# Side chains at the interface of a ClpP minibinder

A tryptophan sits in a loop of the target, lying against the start of the binder's helix. The target is the protease subunit of the ATP-dependent protease ClpP from Weeksellaceae, and the binder is a 64-residue miniprotein with four strands and one helix. All structures and binding outcomes here are computed predictions, not laboratory measurements.

Target sequence: MTTHEINIYGDIVPFKWYDDGTEFDIESLNSALNSINPESGDEVMVNIHTLGGCTTTAFAIYNKLLNYKTRNGVSLSTRADGYCASSGVIILLAGDKRIGNQYAEPFIHNAWCYTVGNREEHKKTADLLDRVDSQIASLYAERTNISREEALQLMAQDSFVSADEALKYGFYTEFENVYAPENSIVMNSIRSRNAEQRTKKRHYMNKTEKEKKDFFKRVENFLFGEGPKNKILYTAENNELDFFELGEDDTPKIGDKARFDGKPAGESNGGEYLMQNGDTFRFSGEELTEIVEKTDETIEELENIKAENAANVRKIQELKKEIENLKAENLSVSNRLNEATELVKTYQNFAKPIDEDKPRETKKEEGRSEIRGAFLNLKK

Starting binder: GRIPIGSVRRRGVRLVLYENTDRETLDLVVYDAATGEQLIEAVADDPRTLVEALDVVAFFLASR

Folding the sequences together gives this model.
Amino acid sequence: MTTHEINIYGDIVPFKWYDDGTEFDIESLNSALNSINPESGDEVMVNIHTLGGCTTTAFAIYNKLLNYKTRNGVSLSTRADGYCASSGVIILLAGDKRIGNQYAEPFIHNAWCYTVGNREEHKKTADLLDRVDSQIASLYAERTNISREEALQLMAQDSFVSADEALKYGFYTEFENVYAPENSIVMNSIRSRNAEQRTKKRHYMNKTEKEKKDFFKRVENFLFGEGPKNKILYTAENNELDFFELGEDDTPKIGDKARFDGKPAGESNGGEYLMQNGDTFRFSGEELTEIVEKTDETIEELENIKAENAANVRKIQELKKEIENLKAENLSVSNRLNEATELVKTYQNFAKPIDEDKPRETKKEEGRSEIRGAFLNLKK
Amino acid sequence: GRIPIGSVRRRGVRLVLYENTDRETLDLVVYDAATGEQLIEAVADDPRTLVEALDVVAFFLASR
Repeated sequence: MTTHEINIYGDIVPFKWYDDGTEFDIESLNSALNSINPESGDEVMVNIHTLGGCTTTAFAIYNKLLNYKTRNGVSLSTRADGYCASSGVIILLAGDKRIGNQYAEPFIHNAWCYTVGNREEHKKTADLLDRVDSQIASLYAERTNISREEALQLMAQDSFVSADEALKYGFYTEFENVYAPENSIVMNSIRSRNAEQRTKKRHYMNKTEKEKKDFFKRVENFLFGEGPKNKILYTAENNELDFFELGEDDTPKIGDKARFDGKPAGESNGGEYLMQNGDTFRFSGEELTEIVEKTDETIEELENIKAENAANVRKIQELKKEIENLKAENLSVSNRLNEATELVKTYQNFAKPIDEDKPRETKKEEGRSEIRGAFLNLKK
Repeated sequence: GRIPIGSVRRRGVRLVLYENTDRETLDLVVYDAATGEQLIEAVADDPRTLVEALDVVAFFLASR
């Protein structure tokens, strides 16, 4: 029997935003589980240090850990290594053995969100939050010694549960002996750094249209899962024509909508696109208005475009190689200039005495600036 | 103003993510695909509120 450890450290997120090591998403869990290879009868120990975050992601982690336990015939244990707050408690409850200590106090609170709207919209949001709280409370009641109603009362207190209460209520199943360590200072420092990184504004207003589209795709994937991607068709030039309402198995038809380069397809290329099958698609606004069937002439044009693209790719590769050679030559010339400069300094140090009637010229930085300027003026 | 960043039509709803330039927020709004009725809206103005907005909408979608 071997114990395999994985760490769930940092903020529980729907997807990584900063990718700076402070975030834990479902792909992080996939990586952690792939890094171990337990045999039947082994133990998997999940070490937890988190201020919480996305409740939906925490439930997904919980379910994936339980499925992993069943599929591999292992025992599943969780340990509060530091903070186990909010959605981190959901993950803690995946363990049949749940190890706390006298310094690890779970933080439990109601679901919340920022909402704007009229009275009816606020009521809809409040009703939804009640359902979220009820789902969390049901999990607590299933996995601990408290009732669903007691769980709702604890969540409403919006406070830390003492370590002794966490054990009594069954959030922990046991304690381990830990020393009151310098780790509390280190953990507070880590918390402060994580909080500082979390307050970094992601100012969406300054993003490019491509970055905004990429961000929305991640939101879509999180909310709906990895379903069929938008139907992407390629023009003769290998540019993307995005039928964002079609699935992978759909065929575009008159009335379907598409974008080119993030803009309505009708607003680029005169609304007209030669496709790789030789057909021509015509758009007005976002809407496909005509499909003109391929002809011998459009097939020939397609072949010419393909040949030109291949030639351009080769030329780009040649230019990239030339750029690298020029960078190396530039560095070599700079090094030789530096060596020549040092030789001149050496020669000046060994030079015969200079006429005392002329003051020795202390070299000014201006001399180097003039030399540098002359070289810059010779740039191509 | 409220400028759409993207939209998707899945599972009987139309979800739209808006950039709200007046409030400097991201507004995540779910509409009934057939009727156009707004079903839920969640607003984000920083990373923490964005996580909560995504969470609330995810729970809404799962509970339909």

Each trial mutates the parent sequence, meaning the best design so far. Mutations carry forward only when the variant ranks higher.

## The sheet and the middle of the helix

Binder T25, on the third strand, only grazes target M205. What does T25→R do?

The variant ranks higher and becomes the parent sequence. R25 still brushes M205 and also reaches target Y114 and V116. Its length may help, but such light contacts do not clearly explain the gain.

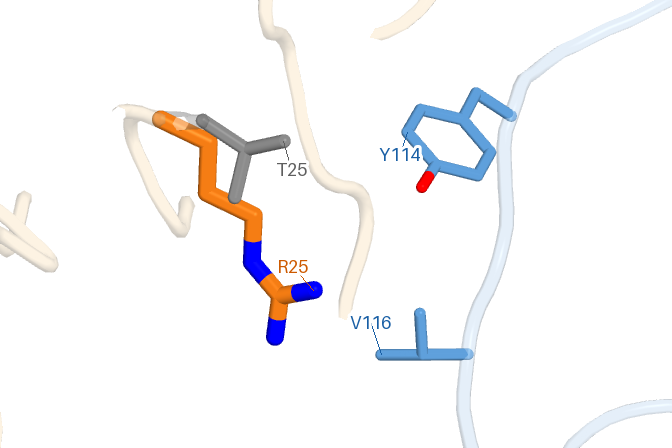
T25→R near target Y114 and V116, with the old side chain gray, the new one orange and target residues blue. The close-ups each come from a single predicted structure, whose polar contacts are dashed; some don't hold up in repeat predictions, and the text doesn't count them.

Midway along the helix, binder L54 nestles among target P14, F15, V219 and F222. How does L54→V fare?

It is expected to be a much weaker binder. V54 keeps P14 and F222 but loses F15 and V219. Valine is hydrophobic too, but is probably too short to span this pocket.

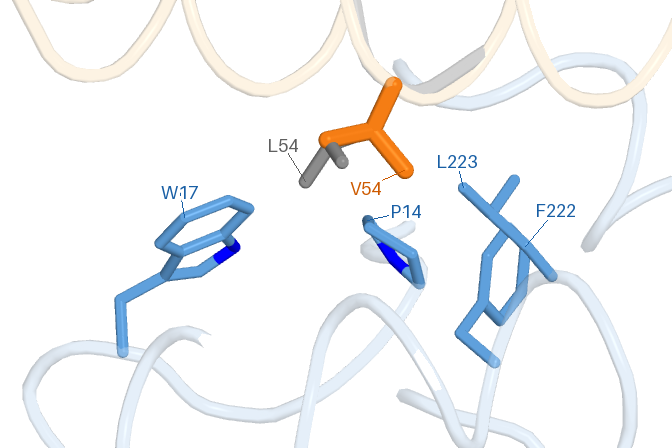
L54→V with target P14, W17, F222 and L223, the old binder overlaid on the new pose.

Binder V43, on the fourth strand, forms a backbone-to-backbone hydrogen bond with target Y114 and rests against Y114 and V116. In the helix, T49 touches target W112 and Y114. What follows from V43→E with T49→M?

The pair ranks far lower. The pose shifts, E43 retains only a faint contact with V116, and M49 keeps just W112. Losing the backbone pairing is a plausible cause, though the two mutations' effects cannot be separated.

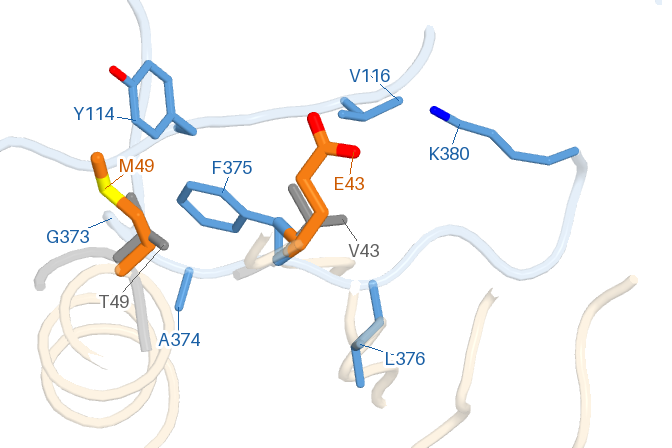
V43→E and T49→M with target residues including Y114 and V116, the old binder overlaid on the new pose.

Along the binder's helix, L50 leans on target F215, L54 occupies its hydrophobic pocket, and S63 hydrogen-bonds to target R131. What happens with L50→K, L54→F and S63→A?

The calculation strongly disfavors the combination. In a shifted pose, K50 leaves F215 for target V13 and a salt bridge with E23, but lies near the target's positive R202. F54 loses F15, and A63 has no steady partner. Added charge and bulk may both disturb the hydrophobic face.

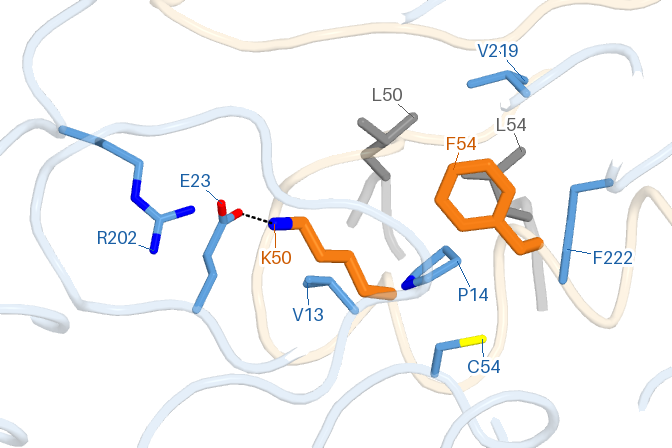
L50→K and L54→F among target V13, P14, E23, C54, R202, V219 and F222.

## Around the edges of the site

Binder E19, on the second strand, touches target M205 and forms a salt bridge with K212. Where does E19→Q rank?

It ranks lower. Q19 keeps M205 and hydrogen-bonds to K212. Since glutamine has nearly the shape of glutamate, the missing negative charge is the likely cost.

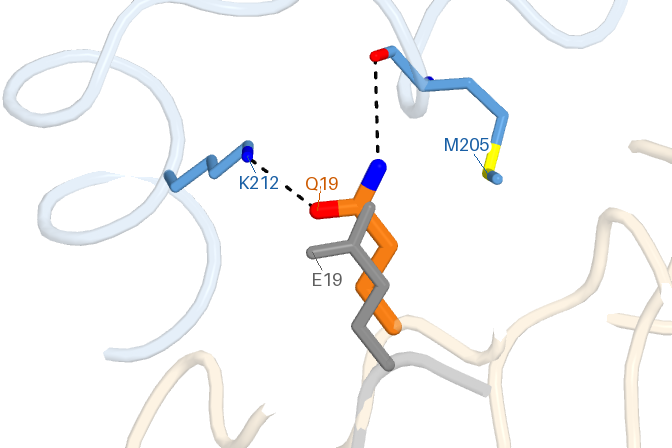
E19→Q beside target M205 and K212.

Binder V43 pairs with the backbone of target Y114 and contacts V116. What is the effect of V43→F alone?

A weaker binder is expected. The pose moves, the backbone bond disappears, and F43 finds no lasting contact. Hydrophobicity alone seems insufficient here: compact, β-branched valine probably holds the strand where it can pair.

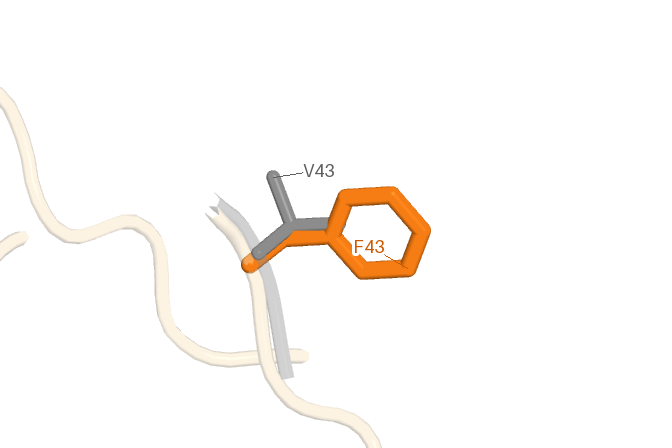
V43→F, with the old binder overlaid on the new pose and no target residue near enough to draw.

Near the end of the helix, binder L61 lies against target L223 and F224. How does the calculation treat L61→P?

It is heavily disfavored. No reliable pose emerges, so new contacts cannot be assigned. Proline lacks the backbone hydrogen that a helix needs, and it may distort this turn while also removing leucine's packing.

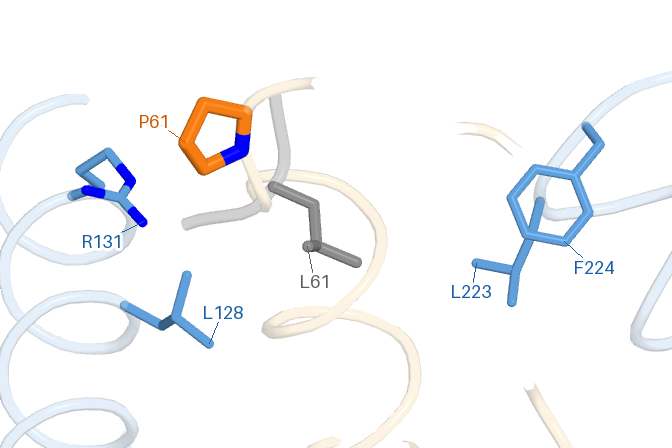
L61→P with target L128, R131, L223 and F224.

In the binder's sheet, L15 contacts target F216, L223 and F224, E41 rests on target V116, and V43 pairs with target Y114. What comes of L15→V, E41→T and V43→N together?

This variant ranks far lower. The binder shifts, V15 loses F216, and neither T41 nor N43 holds a steady contact. No single mutation can be blamed, but glutamate, phenylalanine and asparagine at position 43 all coincide with lost backbone pairing.

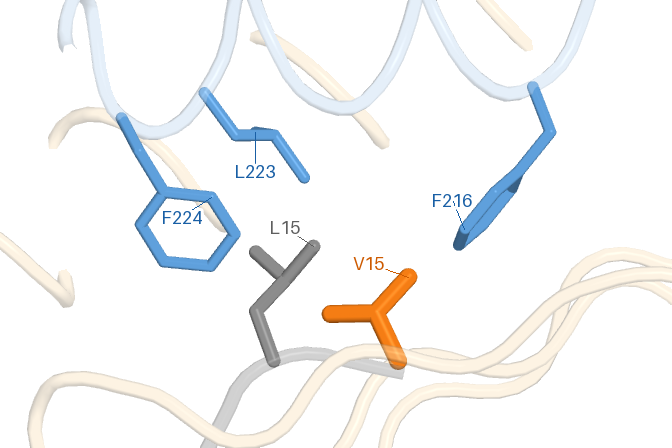
L15→V beside target F216, L223 and F224.

## The helix face and its neighbors

Binder G6, on the first strand, skims target F216. In the helix, D55 touches target C54 and T55 and hydrogen-bonds to the backbones and side chains of T55 and T56. What do G6→D and D55→N do?

The result is expected to bind much more weakly. D6 gains a salt bridge with target K213 and packs against F216, while N55 keeps only the C54 contact and a hydrogen bond to T56. Asparagine replaces an acceptor oxygen with a donor group, which probably suits this cluster of donors poorly, although D6 may also contribute.

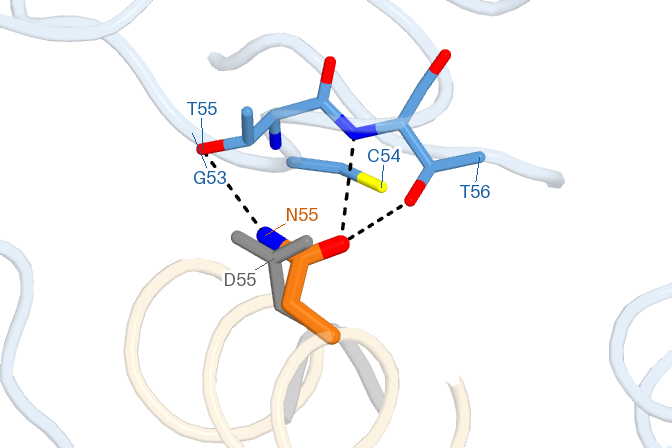
D55→N at target G53, C54, T55 and T56.

Binder Q38, in a loop, lightly touches target E121 and K124, while V56 in the helix meets target C113 and L128. How do Q38→K and V56→L fare?

The calculation favors them, and both enter the parent sequence. K38 forms a salt bridge with E121, and L56 extends to target L129 while keeping the earlier partners. The gain could come from charge pairing, fuller packing or both.

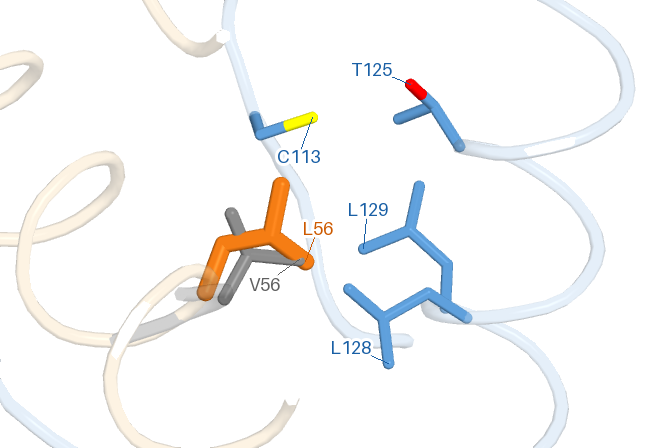
V56→L among target C113, T125, L128 and L129.

Binder A58, in the helix, sits against target T56 and F222. What does A58→H change?

The rank is about the same, so alanine stays. H58 touches and hydrogen-bonds to T56 but gives up F222, perhaps an even trade.

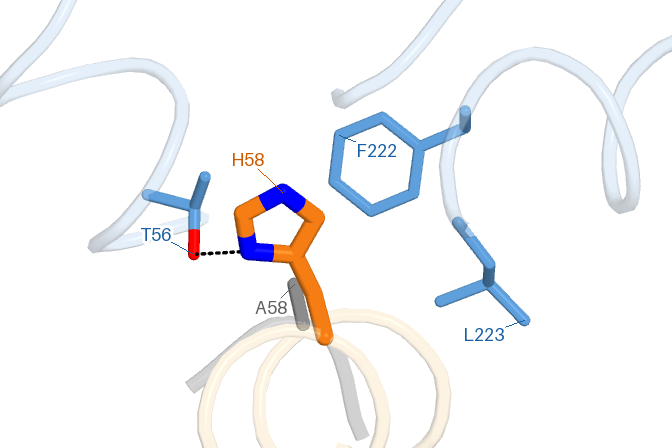
A58→H near target T56, F222 and L223.

At the helix tip, binder S63 hydrogen-bonds to target R131. What happens with S63→A by itself?

Predicted binding is essentially unchanged, and serine stays. A63 merely brushes R131, suggesting that the hydrogen bond is worth little. The earlier triple mutant containing S63→A therefore probably suffers from its changes at positions 50 and 54.

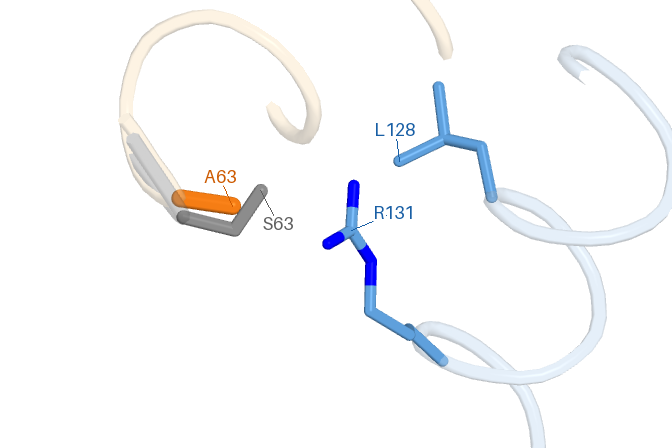
S63→A near target L128 and R131.

## The fourth strand and the start of the helix

Binder L39, on the fourth strand, scarcely reaches target K124, and D45 in the following loop lies on target Y114. Where do L39→H and D45→I rank?

They rank about level with the parent sequence and are not kept. H39 still only grazes K124, and I45 still lies on Y114. Elsewhere, binder E41 gains a backbone bond with target V116 while binder L15 loses target L223, changes that may offset each other.

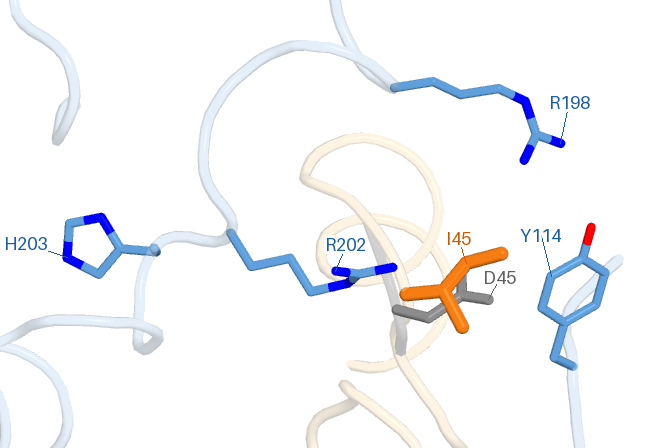
D45→I with target Y114, R198, R202 and H203.

On the same strand, binder I40 makes glancing contact with target L128. What does I40→L do?

It is neither favored nor disfavored, and isoleucine remains. L40 settles more fully against L128, but that contact appears to add little.

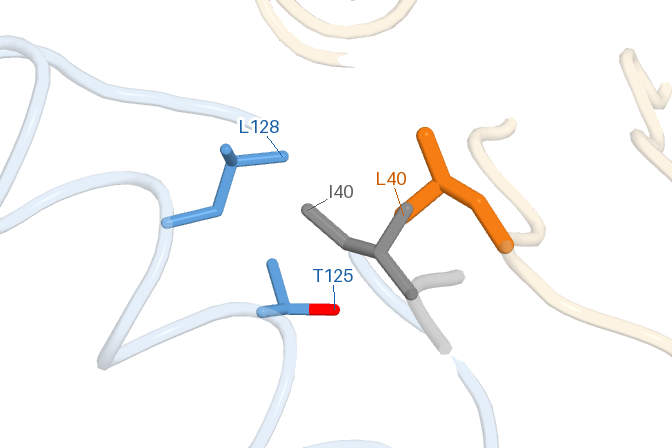
I40→L beside target T125 and L128.

Binder E41 rests on target V116. In the helix, V51 touches target P14, G53 and C54, and E52 lies against the target's tryptophan, W112. What follows from E41→T, V51→I and E52→N?

The variant is expected to be a stronger binder and becomes the parent sequence. T41 makes a backbone hydrogen bond to target T115, and I51 adds target V13 to its partners. N52 hydrogen-bonds to the W112 backbone and touches target C113. A closer fit to these loops probably helps, though no mutation is tested alone.

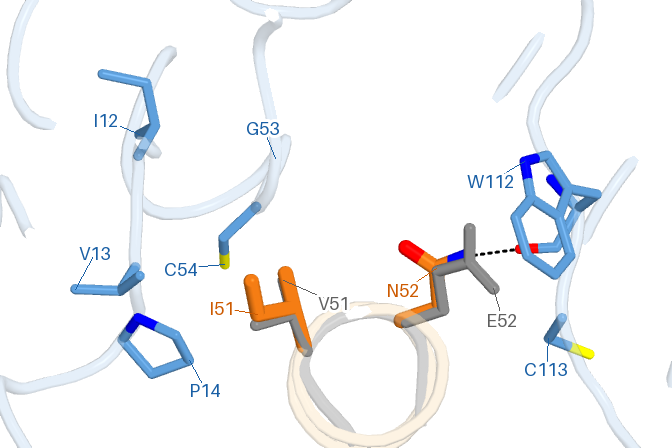
V51→I and E52→N among target I12, V13, P14, G53, C54, W112 and C113.

## The whole interface

The best design carries T25→R, Q38→K, E41→T, V51→I, E52→N and V56→L, and it ranks far higher than the start.

Final binder: GRIPIGSVRRRGVRLVLYENTDRERLDLVVYDAATGEKLITAVADDPRTLINALDLVAFFLASR

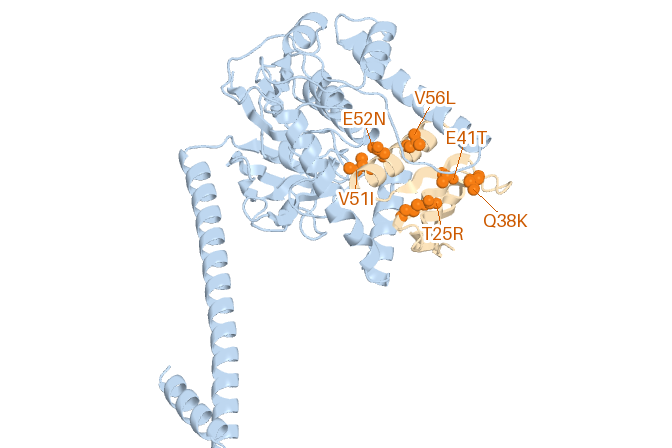
The final complex, with the target pale blue, the binder pale orange and side chains that differ from the start as orange spheres.

The predictions favor a binder with a hydrophobic face fitted to the target's stretch from F215 to F224. Binder L54 links that stretch to target P14 and F15, with binder L15 and L61 covering target L223 and F224. Around this face, they favor valine at 43 for backbone pairing with target Y114, a negative charge at 19 opposite target K212, and probably aspartate at 55 against target T55 and T56.

Arginine is favored at binder position 25. K38 with L56, and T41 with I51 and N52, are favored as groups that add polar partners and slightly larger aliphatic side chains. Positions 39, 40, 45, 58 and 63 tolerate the substitutions tried.

The predictions argue against shortening L54, neutralizing E19, putting proline in the helix at 61 or placing a bulky ring at 43. With less certainty, because the mutations come in combinations, they also argue against polar residues at 43, lysine at 50, phenylalanine at 54 and asparagine at 55.